# A minibinder for a surface of rings and charges

How do you get a small helical protein to settle on a surface where oily groups and charges lie side by side? The site we are looking at has aromatic rings and leucines that favor being covered. Among them are arginines, lysines and acids that are costly to pull away from water unless they get a partner in return.

The target is a gamma-glutamylcyclotransferase AIG2-like domain-containing protein, and the binder is a 64-residue minibinder. Nobody has measured binding here: every structure and outcome comes from a computational prediction.

Here is the target sequence: MNISDLSVFVYGTLKPGGRYWPKFCEGKVDEPIPARVKGQLYDMHLGFPGFRLDDEGWTYGHLLTFKTEEDFLRLDYLEGYDPDRPYSKNEYIRKRAQVYSTQGKPLGEVWIYEITDHMMEDCQATRIPSGNWKV

And here is the starting binder: LDEIEEKYKNDSKKFYYALSKFLRHLINEYFADKDLDEVKKFKVSNFSNEKLIEEYKKYAELLQ

The predicted pose of the binder on its target:
């Protein structure tokens, strides 16, 4: 198993201090690494953010590497993502993205949860210009 | 449930998206000691709006 296959960039409720960090991440990951990914952060107006990959803008968060595959895969269930169903049935889609240190040094490709188009439209998402979700 | 209802009562799509996510979190918490395969049996995306409400209330009570 490649450690990079269990690495995910988190930008919302799953980062340290976030609502779901204790139940899904704490004690299950290596030391979180502050990081950023190119793209736009949105307020979904449901108590959690959404992210869209983009060539402009930065979204800030943490790189997490899970110690077990089972704990990592629980994120898919939480985020309403199933690779075996149509896009229109998913809330987020898990994608690969290049992650950077907060100073711009490339750290590698990791997973990220991108919000789907229909969630953006249905929730009337609004951009968070700072790229930071406050926990 | 009351907080979610108050906040989203005039936008049913947002209400049910919020409820769906909170239910998945409650199921994960209640079955934290079970295998992921057990948790995946709860296919929340297939639930009717009525079932979402009933299952949310059930697990919210069980965790209190």
């Amino acid at each position: 198993m490649n450690i990079s296959d269990l690495s995910v960039f988190v930008y919302g409720t799953l980062k340290p201090g976030g609502r779901y960090w204790p139940k899904f991440c704490e004690g299950k990951v290596d030391e979180p690494i502050p990081a950023r990914v190119k793209g736009q952060l949105y307020d979904m107006h449901l108590g959690f953010p959404g992210f869209r990959l983009d060539d402009e803008g930065w979204t800030y968060g943490h790189l997490l590497t899970f110690k077990t595959e089972e704990d990592f895969l629980r994120l898919d269930y939480l985020e309403g993502y199933d690779p075996d169903r149509p896009y229109s049935k998913n809330e987020y889609i898990r994608k690969r993205a290049q992650v950077y240190s907060t100073q711009g040094k490339p750290l590698g490709e990791v997973w990220i949860y991108e919000i789907t188009d229909h969630m953006m439209e249905d929730c009337q998402a609004t951009r968070i210009p700072s790229g930071n979700w406050k926990v | 449930l009351d907080e979610i209802e108050e906040k989203y009562k005039n936008d049913s799509k947002k209400f049910y998206y919020a409820l769906s996510k909170f239910l998945r979190h409650l199921i994960n918490e209640y079955f934290a000691d079970k295998d992921l395969d057990e948790v995946k049996k709860f296919k929340v995306s297939n639930f009717s709006n009525e079932k979402l409400i009933e299952e949310y209330k059930k697990y919210a009570e069980l965790l209190q």

The binder's second helix supplies most of the interface, with help from the first and third helices and the loops. We compare each variant with the template, meaning the best design so far, which at first is the starting binder.

## The second helix and the loops beyond it

We begin with N28S and V39I together. The binder's Asn28, on the second helix, rests against the target's Phe24 and hydrogen-bonds to its Arg74. The binder's Val39, on the third helix, leans on the target's Tyr77. If the binder is given both mutations, it will likely bind the target no differently, so the template stays. The serine keeps the contact with Phe24 but loses the hydrogen bond, and the isoleucine still meets Tyr77. That hydrogen bond may be dispensable.

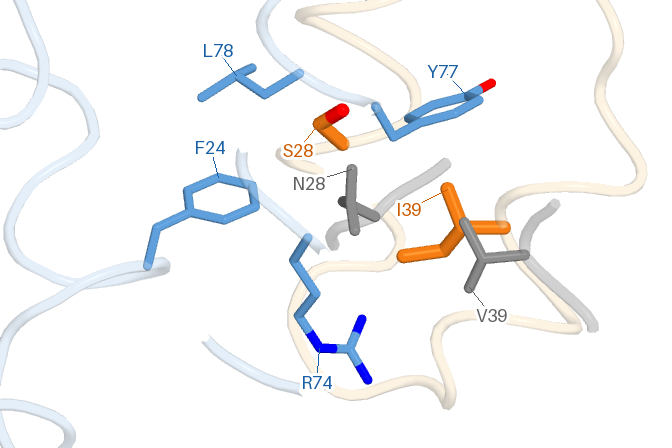
N28S and V39I near the target's Phe24, Arg74 and Tyr77, with old side chains in gray, new ones in orange and target residues in blue. Only one of the repeated predictions is pictured each time, with dashes for its possible hydrogen bonds; the text follows the consensus of the predictions, so the two can differ.

Now take N28E with D35M. This replaces the same asparagine, along with the binder's Asp35, a loop residue whose negative charge lies close to that of the target's Glu70. The predicted grip of this variant on the target loosens. Its placement is too uncertain for us to read contacts, and we cannot divide the blame between the mutations.

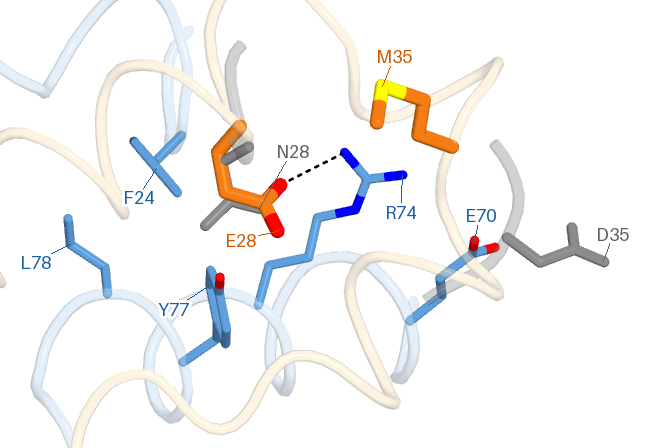
N28E and D35M, with the target's Phe24, Glu70, Arg74, Tyr77 and Leu78.

K21G removes a second-helix lysine that lies against the target's Phe48 and forms a salt bridge with its Glu79. All told, the K21G variant is predicted to bind about as well as the template. Glycine makes no lasting contact, but hydrogen bonds appear from the binder's Lys14 to the target's Gln124 and from the binder's Ser20 to the target's Glu91. These perhaps offset the loss.

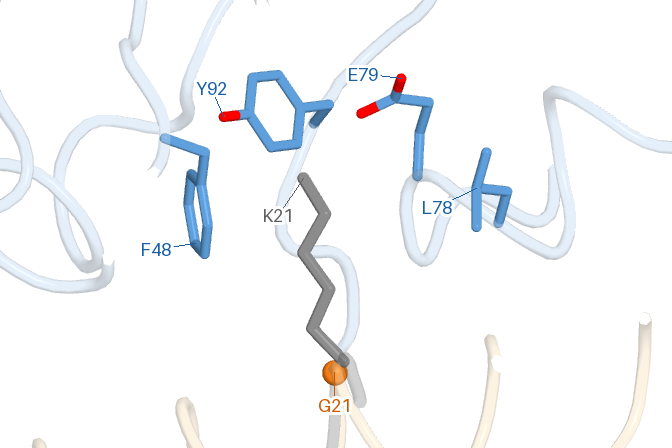
K21G, with the target's Phe48, Leu78, Glu79 and Tyr92.

Consider F42K, in the loop after the third helix, where the binder's Phe42 hydrogen-bonds through its backbone to the target's Tyr77. Relative to the template, the computed affinity is lowered. No reliable bound arrangement emerges. Lysine has the same backbone groups, so I would infer that the ring matters, possibly by holding the loop in shape.

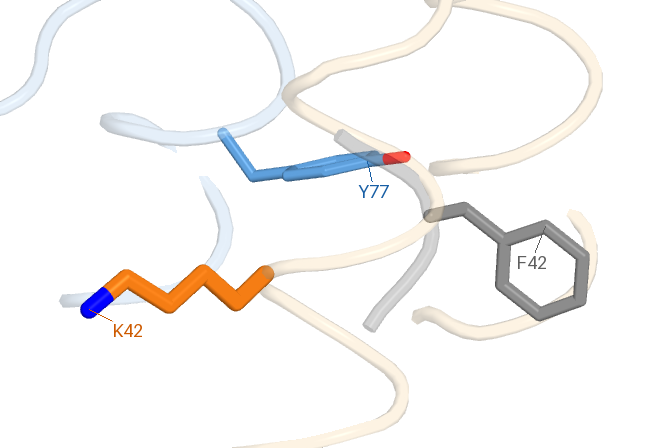
F42K laid onto the template's pose, beside the target's Tyr77.

With D35I we change only the binder's aspartate near the target's Glu70. If the binder is given this mutation, it is expected to bind the target worse. Again the complex is poorly defined. Removing a like charge is apparently not enough, and a bulky, branched side chain may sit badly in this loop.

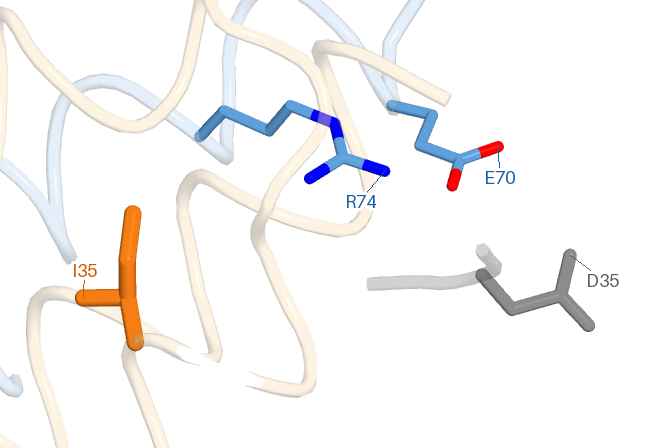
D35I laid onto the template's pose, with the target's Glu70 and Arg74.

V44L lengthens a binder loop residue that only grazes the target's Tyr77. The modelled grip of the V44L variant neither tightens nor loosens. Leucine grazes the ring just as valine does, which suggests a peripheral position. Elsewhere, the binder's Tyr17 gains contact with the target's Leu46, while the binder's Ser45 loses its hydrogen bond to the target's Arg85.

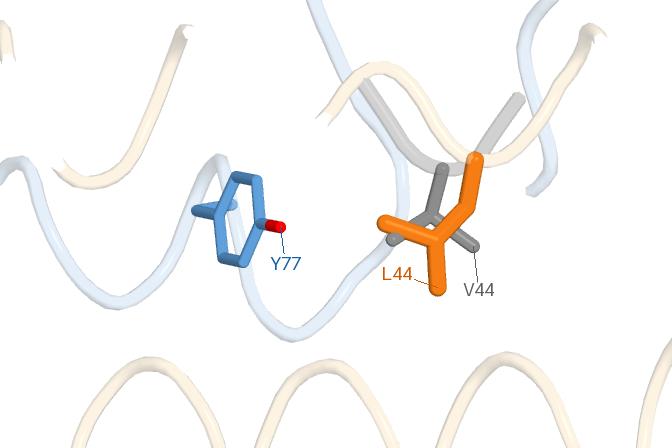
V44L beside the target's Tyr77.

F42P brings us back to the binder phenylalanine whose backbone bonds to the target's Tyr77. All told, the F42P variant is predicted to bind more weakly, and it has no dependable placement. Proline restricts the backbone and lacks an amide hydrogen, which could matter. But lysine also fares worse here, so the simpler reading is that both variants miss the phenylalanine side chain.

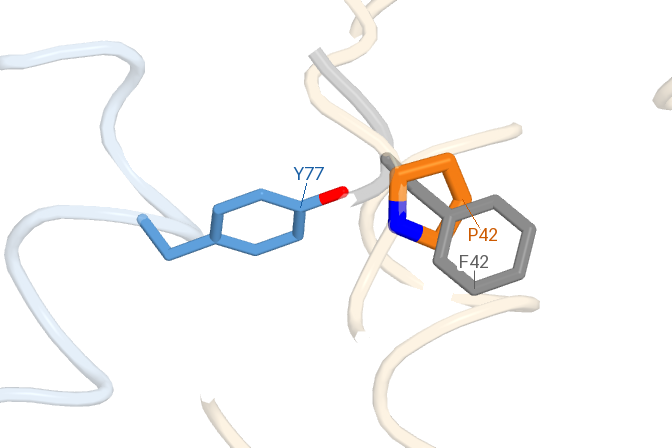
F42P laid onto the template's pose, beside the target's Tyr77.

## Facing the target's Lys23 and Phe24

Consider N28F, which puts a ring where the binder's asparagine touches the target's Phe24 and bonds to its Arg74. Relative to the template, the predicted affinity is neither raised nor lowered. The new ring lies against the target's Phe24, Arg74 and Tyr77. However, the hydrogen bond goes, the binder's His25 leaves Phe24, and the binder's Glu29 loses its salt bridge to the target's Lys23. It looks like an even trade.

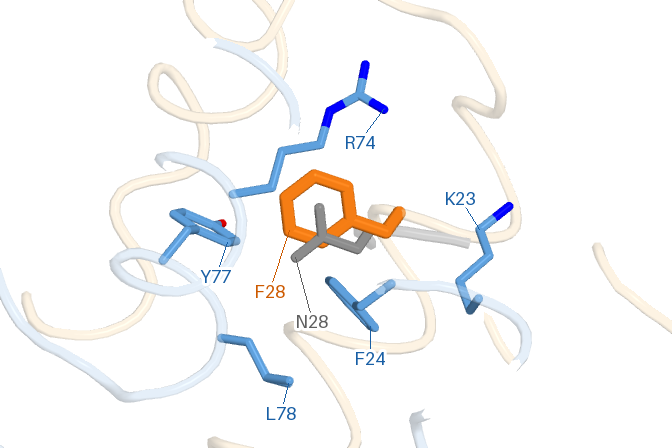
N28F among the target's Lys23, Phe24, Arg74, Tyr77 and Leu78.

Next door on the second helix, E29D shortens the glutamate that both rests on the target's Lys23 and pairs with its charge. If the binder is given E29D, we expect it to bind the target no differently. Aspartate keeps the contact and the salt bridge, so the exact length of the acid seems unimportant.

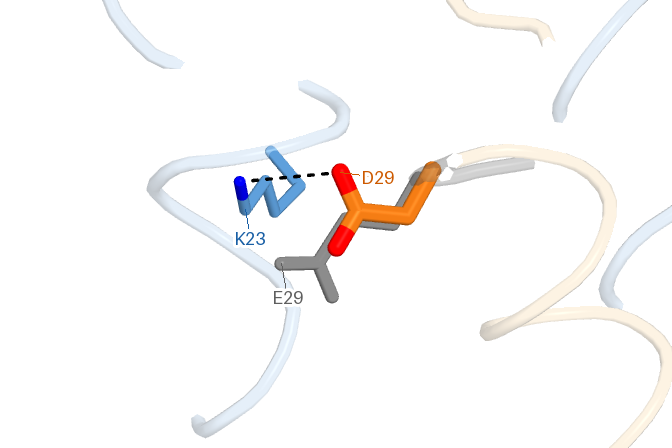
E29D beside the target's Lys23.

E29W replaces that same partner of the target's Lys23 with a large, neutral ring system. The computed grip of the E29W variant loosens, and the binder finds no convincing position. Since either acid serves here, the lost charge is a plausible cause, although tryptophan's bulk could also be responsible.

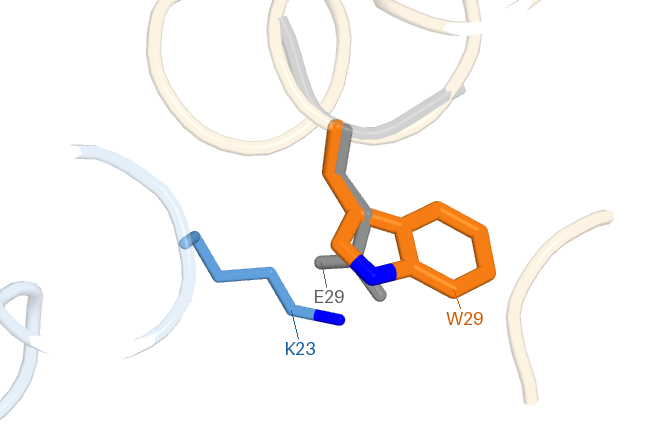
E29W laid onto the template's pose, beside the target's Lys23.

## The first helix

Our template is still the starting binder. Y8V shrinks its first-helix Tyr8, which hydrogen-bonds to the backbone of the target's His45 and lies against its Leu46. All told, the Y8V variant is predicted to bind the target more strongly, and it becomes the template. Yet valine loses the hydrogen bond and only brushes Leu46. The contacts do not explain this gain.

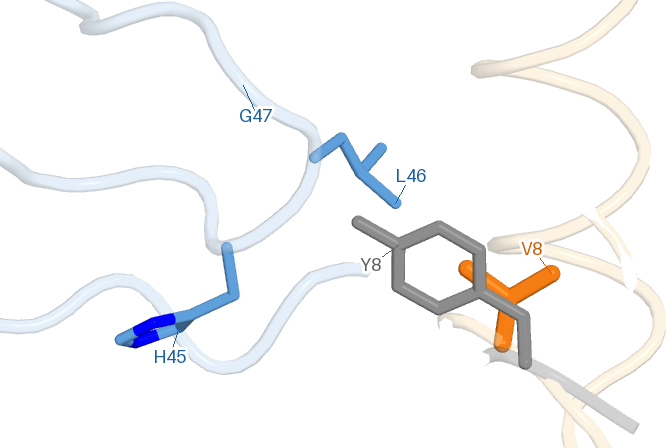
Y8V, with the target's His45, Leu46 and Gly47.

## Facing the target's Glu70 and Arg74

Consider D35G, which strips the side chain from the binder's loop aspartate near the target's Glu70. Relative to the template, the modelled affinity is raised, and we carry D35G forward alongside Y8V. The glycine lightly touches the target's Glu70 and Arg74, and the binder's Asn28 now rests against that arginine too.

Isoleucine also removes the charge, as does methionine in its double mutant, and both variants fare worse. Glycine probably relieves the repulsion without adding bulk, and it may let the loop adopt backbone angles that are awkward for other residues.

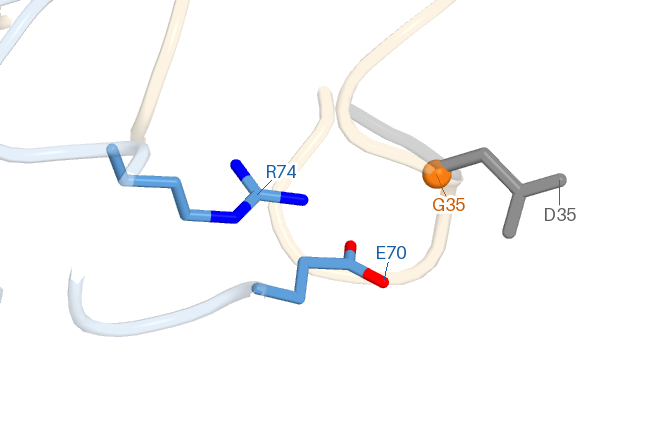
D35G, with the target's Glu70 and Arg74.

F31L changes a binder phenylalanine, late in the second helix, that has only a glancing contact with the target's Arg74. If the binder is given F31L, it is predicted to bind the target far worse. Leucine makes the same faint contact, but the binder's Val39 loses a backbone hydrogen bond to the target's Tyr77. I suspect that the ring supports the binder's own fold and helps position the third helix.

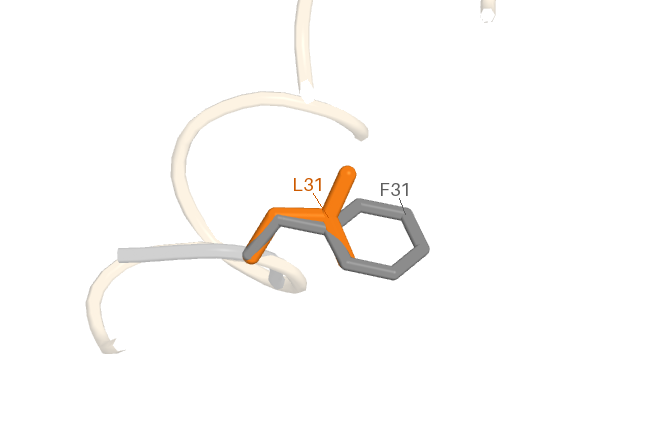
Close-up of F31L in the binder.

## The loop beside the target's Arg85

S45F replaces the binder's loop serine, which hydrogen-bonds to the target's Arg85. The predicted grip of the S45F variant neither tightens nor loosens, so we keep the serine. The ring lies against the arginine instead of bonding to it, and the binder's Ser20 gains a hydrogen bond to the target's Glu91. These changes seem roughly to cancel.

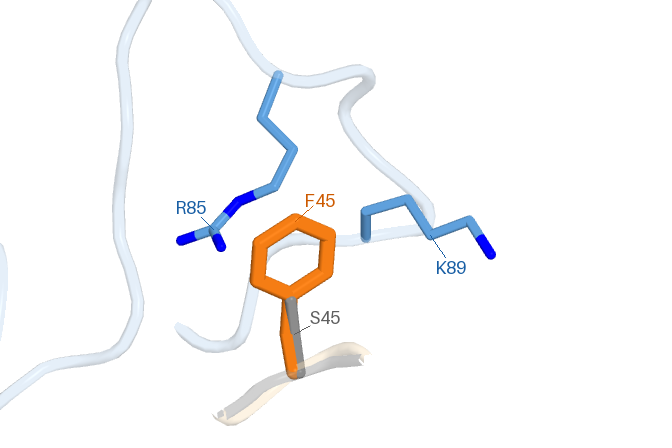
S45F, with the target's Arg85 and Lys89.

## The middle of the second helix

H25F alters the binder histidine that sits against the target's Tyr20 and Phe24. All told, the H25F variant is expected to bind no differently, and the template stands. Phenylalanine keeps those neighbors and also reaches the target's Lys23. A flat ring of either kind appears to be enough.

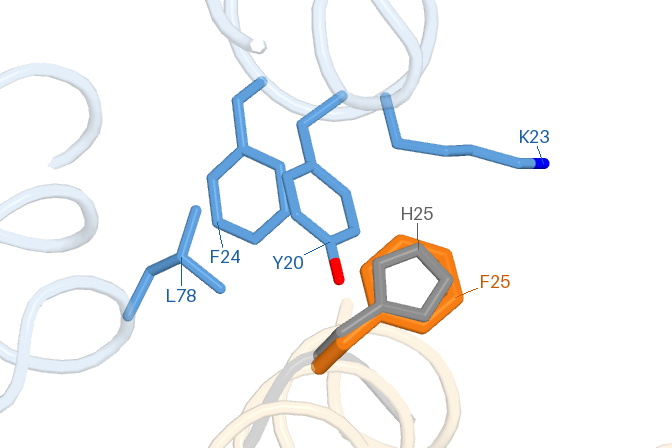
H25F among the target's Tyr20, Lys23, Phe24 and Leu78.

Consider F22D together with I27Q. The binder's Phe22 lies along the target's Arg19, and the binder's Ile27 presses on the target's Tyr77. Relative to the template, the computed affinity is sharply lowered. The new contacts look attractive enough: the aspartate forms a salt bridge with Arg19 and a hydrogen bond to the target's Tyr20, and the glutamine hydrogen-bonds to Tyr77. Losing nonpolar cover on Tyr77 may outweigh them, but this variant alone cannot tell us.

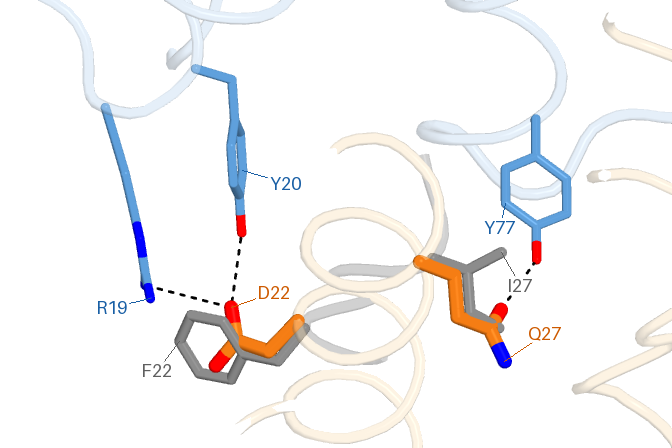
F22D and I27Q, with the target's Arg19, Tyr20 and Tyr77.

F22E swaps that same ring beside the target's Arg19 for a longer acid, leaving the binder's Ile27 alone. If the binder is given F22E, it is predicted to bind the target better, and this variant becomes the template. Glutamate forms a salt bridge with Arg19 and a hydrogen bond to the target's Tyr20, which plausibly suits this polar patch better than a ring does. Aspartate makes the same contacts, so suspicion for the previous loss falls on I27Q. Still, we never see that mutation alone, and aspartate is also less comfortable in a helix than glutamate.

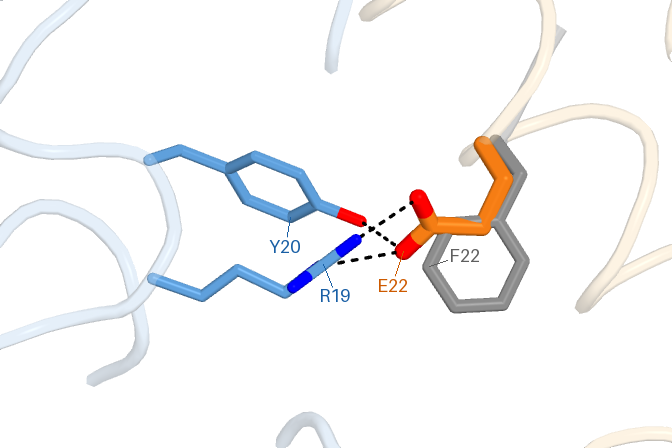
F22E, with the target's Arg19 and Tyr20.

## The first helix and the loop beside the target's Arg85

V8Y and S45E come as a pair. In the template, the binder's Val8 just brushes the target's Leu46, and the binder's Ser45 hydrogen-bonds to the target's Arg85. The modelled grip of this variant tightens, and we keep both mutations. The restored tyrosine again lies on Leu46 and bonds to the backbone of the target's His45. The glutamate rests against Arg85 and forms a salt bridge with it. Because valine outperforms tyrosine in the earlier comparison, the salt bridge is a tempting explanation, but neither mutation is isolated in this template.

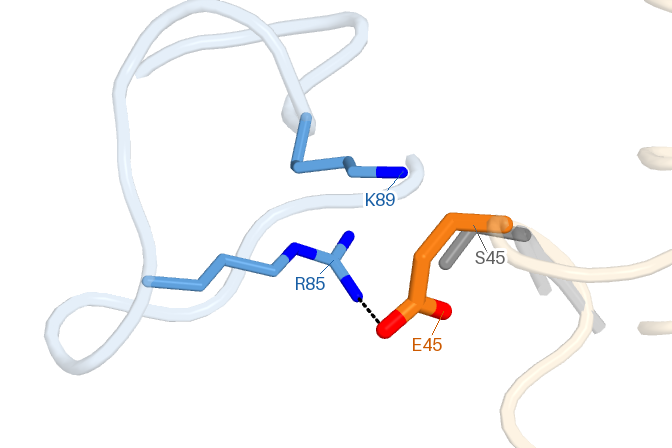
S45E, with the target's Arg85 and Lys89.

## The whole interface

That variant is the best of the series, and it is predicted to bind far better than the starting binder, with a confidently modelled interface. Since position 8 is tyrosine again, it differs from the start only by F22E, D35G and S45E.

Here is its sequence: LDEIEEKYKNDSKKFYYALSKELRHLINEYFADKGLDEVKKFKVENFSNEKLIEEYKKYAELLQ

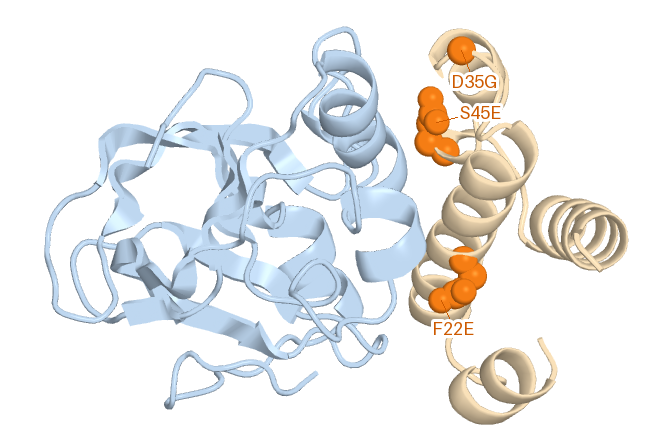
The whole final complex, with the target in pale blue, the binder in pale orange and the side chains that differ from the start as orange spheres.

So what does this target want? The predictions favor a helix that answers charge with opposite charge. That means a glutamate at binder position 22 for the target's Arg19, and either acid at position 29 for its Lys23. A loop glutamate at position 45 probably suits its Arg85 as well. The binder's Lys13 and Tyr17 engage the target's Asp122, and the binder's Arg24 pairs with the target's Glu91, although no variant tests these residues.

The predictions also favor keeping nonpolar side chains against the target helix that runs through Leu73 and Tyr77, as the binder's Ile27, Leu36 and Val39 are. Nearby, they favor glycine at binder position 35 and phenylalanine at 31 and 42, probably for the sake of the binder's own shape. Binder positions 21, 25, 28 and 44 tolerate the single mutations we have seen, and position 8 can hold valine or tyrosine.

What they argue against in the binder is a bulky residue at 35, tryptophan in place of the acid at 29 and, less certainly, a polar residue at 27. They also warn against replacing Phe31 or Phe42 just because those side chains make so little contact with the target.